# Nanobody substitutions against Legionella ribosomal protein bS16

The nanobody covered a mostly helical surface of bS16, a small ribosomal subunit protein from Legionella pneumophila subsp. pneumophila. One helix offered methionines among polar side chains, another offered leucine, histidine, serines and lysines, and a neighboring loop and strand completed the site.

Target sequence: MVVIRLSRAGAKKRPFYHMVVTDSRKRRDGNYIERIGYFNPVARGQEVKLHIDMDKMTHWQKVGAQLSDRVSALLKEHSKKSETAA

Starting nanobody (VHH): EVQLVESGGGLVQPGGSLRLSCAASRFSIRYFIMYWVRQAPGKGLEWVSEISHDGSDTKYPDSVKGRFTISRDNAKNTLYLQMNSLRPEDTAVYYCAAGLFKYSGSGGGSFDYRGQGTLVTVSS

A model of the two together, with the target as the first chain:
């Protein structure tokens, strides 16, 4: 099963996440298929909090990729902020 | 509060056409797979169409393929369904729905958001 999930990359007090495509049926020891974005929960000012390559997301959706619960919740909340902020 | 509001339903003769619209508010549809689903009186919910985030991939069941066309305009935060060659069996309440990556293959899966519906009646 192919899953889009968050992979922690930041320091202990500076969390940062890559959004990565993984195969849950294989190894999980830091190897992933592809990075498609990132999430910076502590983004400030003009820093981008969430970035997703939508072309890549669409590609993986077409081949049956699932979203992890964390990614799903993140996108749902982000979608509301994007609409109200615009 | 998040809303999806469908419009464009009505009474039409067999063979006729209708264009449905779905306006989203308080959330951006650009991150969601969008759907049209319908429910005939006394029946269960039936999947009618699916469209990917950027509109590049569309899917239809055989019952409507070739007659219905789903489209989206992410800049206007709106989803559409063009229905041609309508038949009496297309009579139903049509709902706009949004889901994150919830393609299960069975249709009618769980949606994150769904509107209140618009009635389409196809009758002579």

Every structure and every effect on binding described here was a computational prediction, not a measurement. Numbering is sequential along each chain and follows no antibody scheme. Residues belong to the binder unless marked as the target's, and each variant was compared with its parent, the best design up to that point.

At the start, CDR1 lay against target His78, Ser79 and Lys80, while CDR2 faced the helix bearing target Met54 and Gln61. CDR3 reached both helices and the loop around target Leu67.

## F27I, F101V and D112S

In our computational screen, F27I with F101V and D112S was predicted to weaken binding greatly. Phe27 had rested on target Lys80, Phe101 had covered a patch including target Ile4, Met57, Trp60 and Leu67, and Asp112 had formed a salt bridge with target Lys76. Removing two rings and a charge may have cost too much contact, but the variant had no reliable placement to examine.

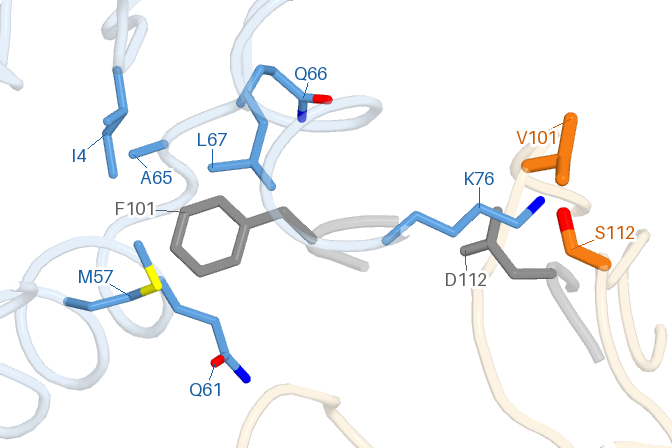
F101V and D112S are overlaid on the parent's pose near target Met57, Leu67 and Lys76, with old side chains gray, new ones orange and target residues blue. These views use one predicted model apiece and draw its polar contacts as dashes; a bond that most other predictions lack is treated as absent in the text.

## F27L and Y113E

The F27L, Y113E variant was predicted to be a far worse binder than the parent, and its position on the target was uncertain. Phe27 and Tyr113 had lain against target Lys80 and Lys76, respectively. Aromatic rings can cover the long hydrocarbon stem of lysine, which leucine and glutamate may have done less well, despite glutamate's complementary charge.

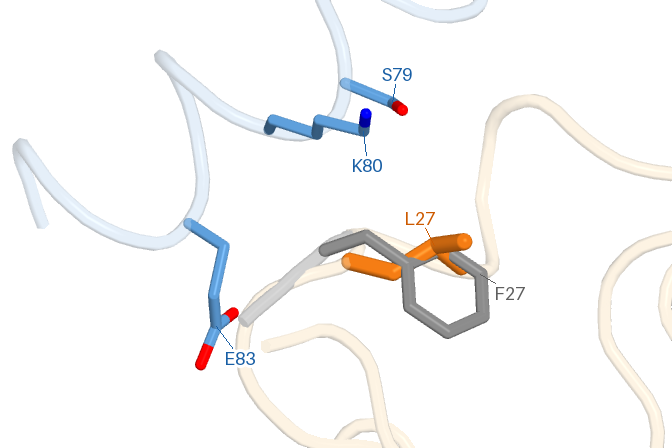
F27L is laid onto the parent's pose beside target Ser79, Lys80 and Glu83.

## D57E and D112I

When D57E and D112I were modeled, the stability of the complex was essentially unaffected, and the parent was kept. Glu57 only grazed target Lys62, where Asp57 had packed, and Ile112 touched target Lys76 without the salt bridge. Leu100 gained a backbone hydrogen bond to target Gln61, while it and Phe101 lost some packing. The salt bridge appeared dispensable in this combination.

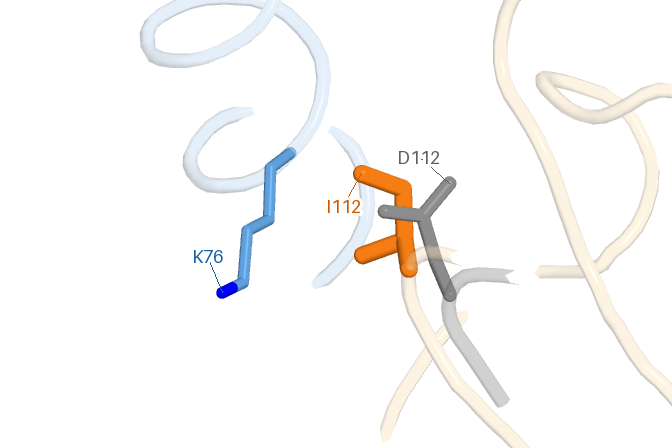
D112I is shown beside target Lys76.

## F27Y and F101L

Comparing F27Y plus F101L with the parent gave the parent a large advantage in predicted binding. One substitution added a hydroxyl to the ring that had met target Lys80, and the other removed the ring from the patch around target Met57 and Leu67. With no dependable structure for the variant, neither could be singled out.

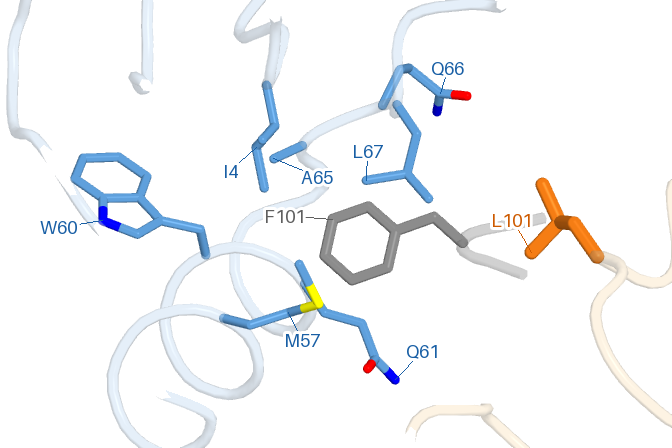
F101L is superimposed on the parent's pose among target Ile4, Met57, Trp60 and Leu67.

## Y31F and D54N

For the Y31F, D54N variant, we expected binding to be stronger than the parent's, and it became the new parent. Phe31 gave up tyrosine's hydrogen bond to target His78, but kept its packing and added target Ile52. Where Asp54 had only brushed target Thr58, Asn54 packed against it and hydrogen-bonded to target Asp55. A neutral amide plausibly suited that acidic neighbor better than a second negative charge, although either substitution could have supplied the gain.

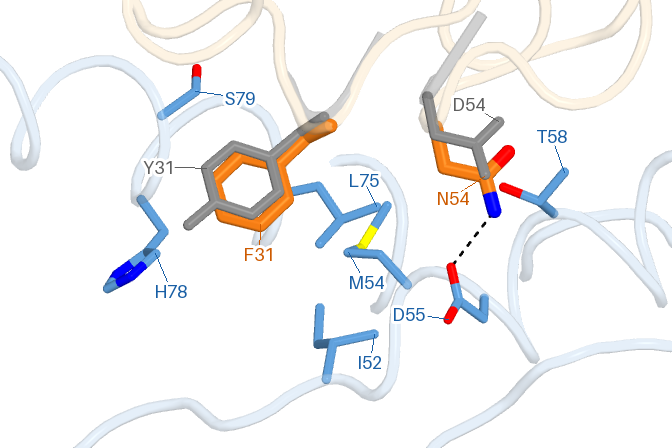
Y31F and D54N are shown with target Ile52, Asp55, Thr58 and His78.

## F31Y and H53S

In the screen, F31Y with H53S was predicted to weaken binding sharply. Tyr31 recovered its hydrogen bond to target His78 but left target Ile52. Ser53 kept histidine's hydrogen bonds to target Thr58 and Gln61, yet lost its packing against target Met54, Met57 and Gln61. The binder shifted, and Phe32 came away from target Ser79. Hydrogen bonds alone may have been too little at position 53.

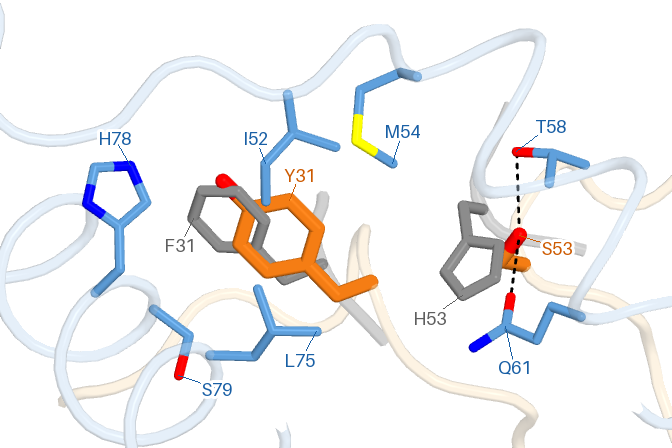
F31Y and H53S are shown with target Met54, Thr58, Gln61 and His78.

## F32I and Y113F

The F32I, Y113F variant was computed to be a much poorer binder than the parent, and it could not be placed reliably. Phe32 had contacted target Ser79, and Tyr113 target Lys76. Either trading a flat ring for a branched side chain or removing the tyrosine hydroxyl could have been responsible.

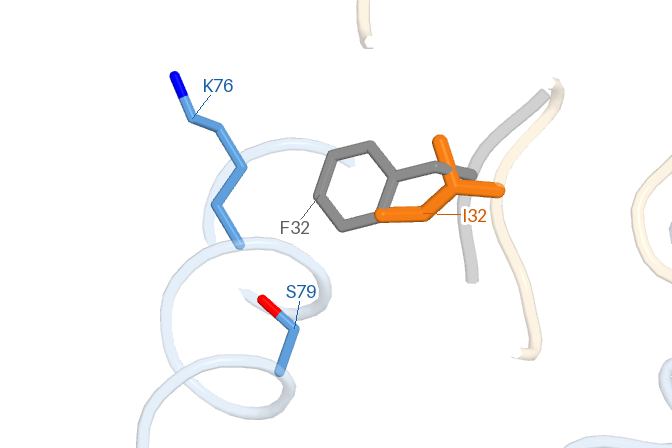
F32I is overlaid on the parent's pose near target Lys76 and Ser79.

## N54T and L100A

When N54T and L100A were modeled, the complex was strongly destabilized, leaving no trustworthy arrangement. Leu100 had nestled against target Ser72, Leu75 and Lys76, a surface that alanine was probably too small to cover. Threonine, shorter than asparagine, may also have missed the hydrogen bond to target Asp55.

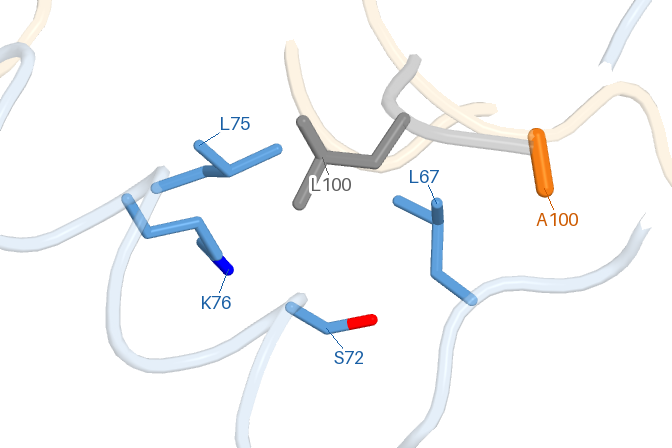
L100A is laid onto the parent's pose among target Leu67, Ser72, Leu75 and Lys76.

## S28L, M34T and N54D

Between the S28L, M34T, N54D variant and the parent, predicted binding heavily favored the parent. Leu28 kept the backbone hydrogen bond with target Ser79 and added packing on target Ser82 and Glu83, but Asn77 lost its bond to that glutamate. Asp54 lacked asparagine's bond to target Asp55, putting like charges close together. Position 34 made no steady target contact in either form, so any effect there was presumably indirect.

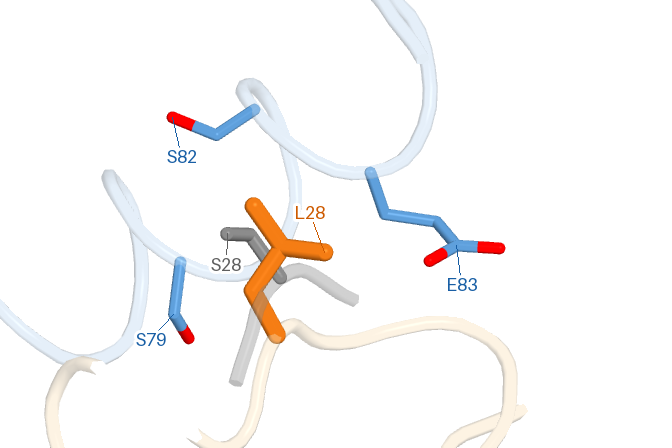
S28L is shown with target Ser79, Ser82 and Glu83.

## R26Q and L100F

With R26Q and L100F, we expected much weaker binding than the parent's. Position 26 remained at the fringe of the interface. Phe100 kept target Leu75 and reached target Leu67, but lost target Ser72, Lys76 and the backbone bond to target Gln61. Although Phe31 and Phe32 gained packing, Asn54 and Asn77 lost hydrogen bonds and Phe101 left target Leu67, suggesting that the bulkier ring disturbed the wider fit.

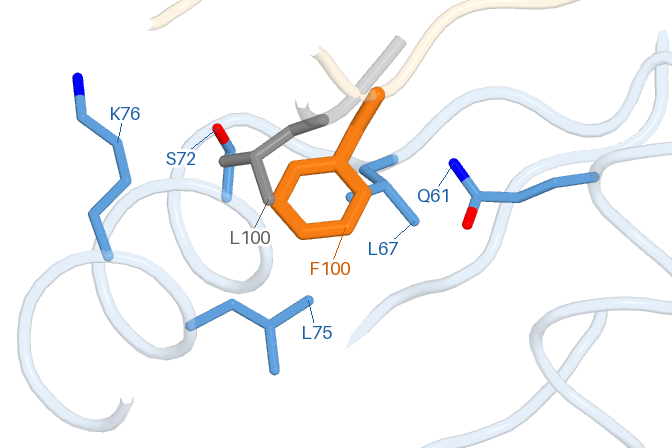
L100F is shown with target Gln61, Leu67, Ser72, Leu75 and Lys76.

## R30Y, H53S and N54D

Our screen predicted that R30Y, H53S and N54D together would weaken binding severely. Arg30 had only skimmed target Met54, whereas His53 and Asn54 had packed and hydrogen-bonded along the helix from target Met54 to Gln61. Changing both CDR2 residues seemed the likelier cause, but no credible pose emerged to confirm it.

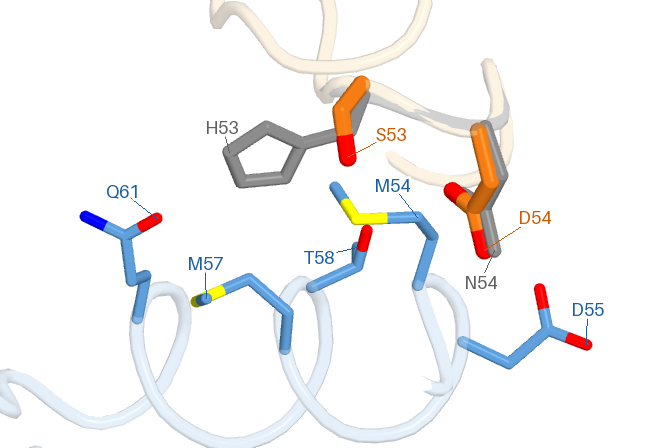
H53S and N54D are superimposed on the parent's pose near target Met54, Asp55, Thr58 and Gln61.

## R26N, F31Y and F101L

The R26N, F31Y, F101L variant was predicted to be a better binder than the parent and was carried forward. Tyr31 retained all of phenylalanine's packing partners and added target Leu75, while Asn26 stayed peripheral. Leu101 packed on target Leu67, as Phe101 had in this parent.

The contacts explained little beyond the broader reach of Tyr31. F31Y and F101L had each appeared in a far poorer variant, so their earlier partners, H53S and F27Y, or the different backgrounds probably mattered.

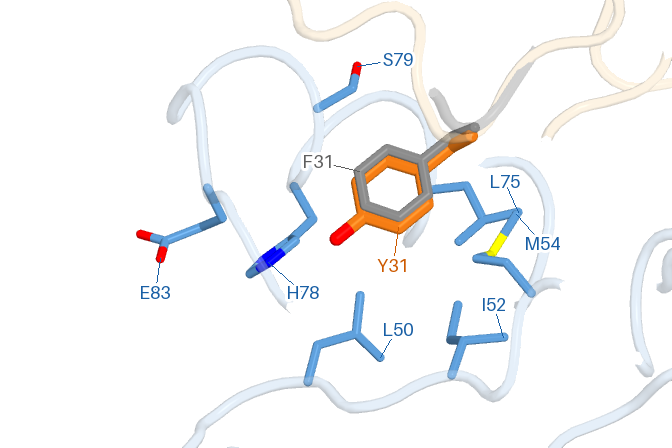
F31Y is shown among target Ile52, Met54, Leu75, His78 and Ser79.

## F27L and H53M

When F27L and H53M were modeled, the complex was destabilized. Leu27 made only glancing contact with target Ser79 and Lys80, where Phe27 had packed. Met53 preserved histidine's packing but lost its hydrogen bonds to target Thr58 and Gln61. Gains elsewhere, including a bond from Tyr31 to target His78, apparently did not compensate.

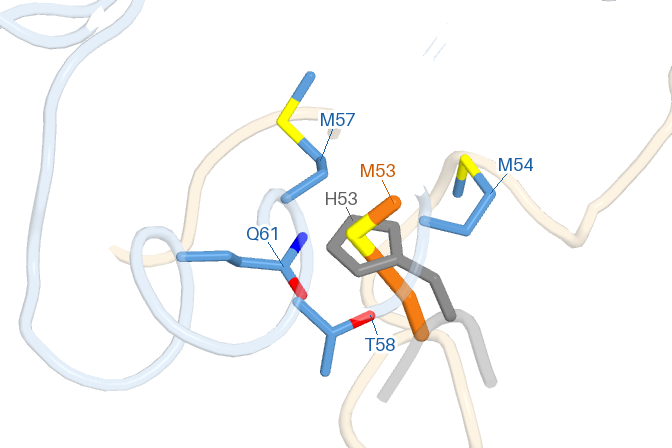
H53M is shown with target Met54, Met57, Thr58 and Gln61.

## N26R and H53Q

Set against the parent, N26R plus H53Q fell far behind in predicted binding and gave no well-defined complex. Arg26 had been accommodated in earlier parents, which cast suspicion on Gln53. Glutamine can form hydrogen bonds, but its flexible chain may not have reproduced the fit of the histidine ring against target Met54 and Met57.

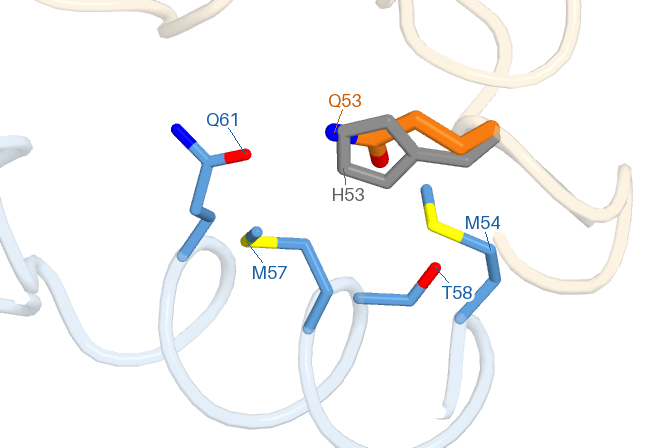
H53Q is overlaid on the parent's pose beside target Met54, Met57, Thr58 and Gln61.

## H53S and L101F

For the H53S, L101F variant, we expected binding to be far weaker than the parent's. Ser53 kept only the hydrogen bond to target Gln61, losing the bond to target Thr58 and all of histidine's packing. Phe101 lay on target Gln66, whereas Leu101 had met target Leu67. Serine again looked too small, although its effect was not isolated.

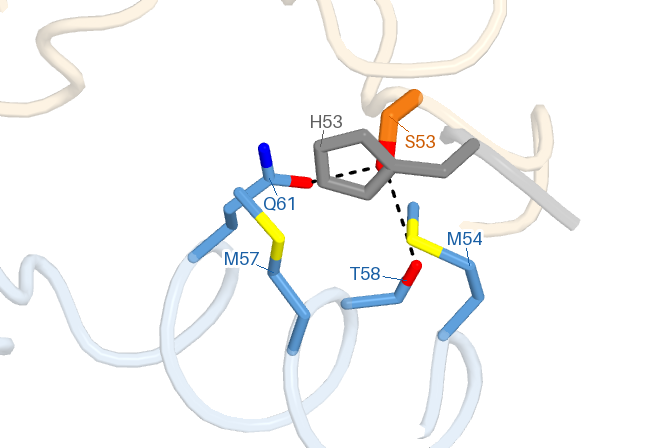
H53S is shown facing target Met54, Met57, Thr58 and Gln61.

## L101N and K102R

In our screen, L101N with K102R was predicted to strengthen binding, and this variant became the parent. Asn101 kept leucine's contact with target Leu67, added target Gln66 and hydrogen-bonded to the backbone of target Leu67. Loops often leave backbone groups free to pair with an amide, which may explain the gain. Arg102, like lysine, scarcely reached target Gln61 and Lys62, but a contribution from it could not be excluded.

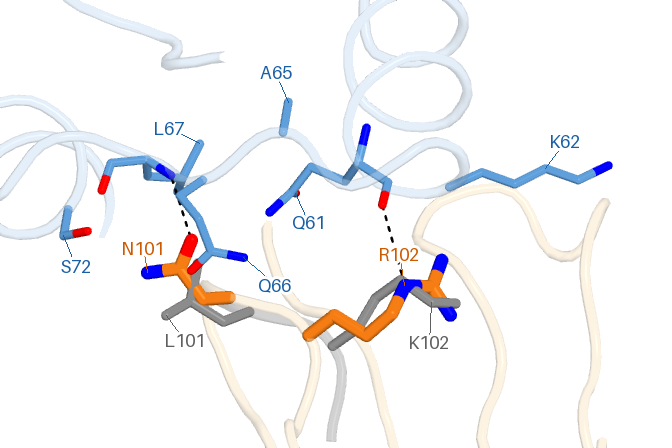
L101N and K102R are shown with target Gln61, Lys62, Gln66 and Leu67.

## N54R and N101V

The N54R, N101V variant was predicted to be a far worse binder than the parent. Arg54 formed a salt bridge with target Asp55 but left target Thr58, which also lost its bond from His53. Val101 kept the loop packing without the backbone hydrogen bond, and Tyr31 left target Ile52. Even with another salt bridge, from Asp57 to target Lys62, charge pairing did not seem to offset these losses.

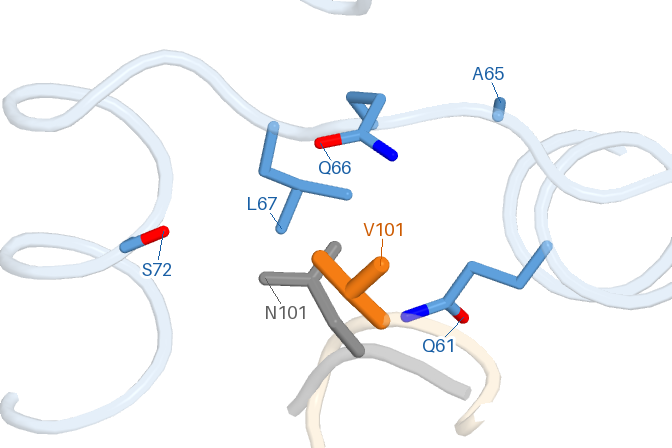
N101V is shown beside target Ala65, Gln66 and Leu67.

## R30N, S52N and N101V

When R30N, S52N and N101V were modeled, the complex was greatly destabilized. Position 30 stayed marginal. Asn52 packed on target Thr58, which Ser52 had hardly reached, and may have crowded its neighbors: Asn54 lost target Asp55 and Thr58, and His53 lost target Met57. Val101 still touched target Leu67, but lacked the backbone bond and the contact with target Gln66.

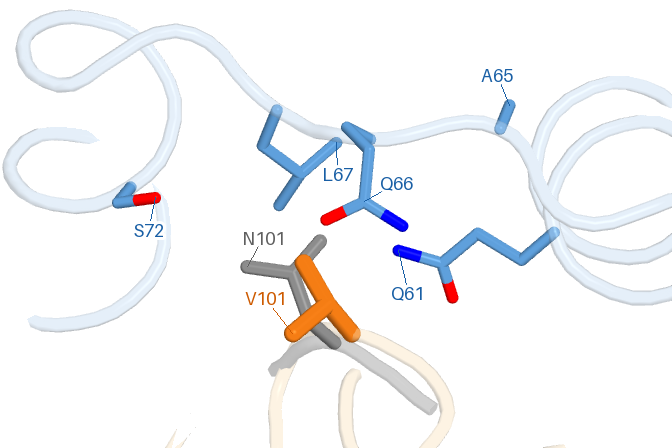
N101V is shown with target Gln61, Gln66, Leu67 and Ser72.

## The resulting design

The best design overall was the L101N, K102R variant, with far better predicted binding than the start and a confidently modeled interface. Its net substitutions were R26N, D54N, F101N and K102R, since position 31 had returned to tyrosine.

Final sequence: EVQLVESGGGLVQPGGSLRLSCAASNFSIRYFIMYWVRQAPGKGLEWVSEISHNGSDTKYPDSVKGRFTISRDNAKNTLYLQMNSLRPEDTAVYYCAAGLNRYSGSGGGSFDYRGQGTLVTVSS

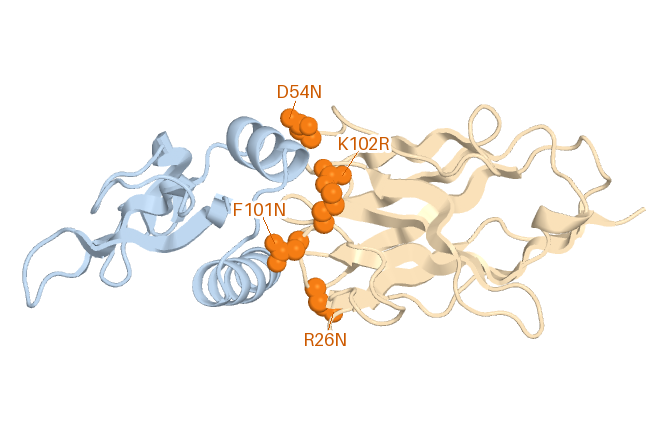
The whole final complex shows the target in pale blue and the binder in pale orange, with side chains that differ from the start as orange spheres.

## What this target wants from a binder

Every variant combined substitutions, so these preferences remain inferences. In CDR2, the predictions favored His53, which both packed against target Met54 and Met57 and hydrogen-bonded to target Thr58 and Gln61. Beside it they favored a neutral amide, Asn54, facing target Asp55.

In CDR3, they favored a medium-sized aliphatic residue, Leu100, against target Ser72, Leu75 and Lys76, and Asn101 for its bond to the backbone of target Leu67. Aromatic rings suited position 27 on target Lys80, position 31 between target Met54 and His78, and position 113 on target Lys76. The Asp112 salt bridge appeared less important, and positions 26 and 102 made little contact.

The predictions argued against replacing Phe27, Phe32, Tyr113 or His53, against alanine or phenylalanine at 100, and against valine at 101. They also disfavored charge or threonine at 54, and extra contacts gained at the expense of the CDR2 hydrogen bonds.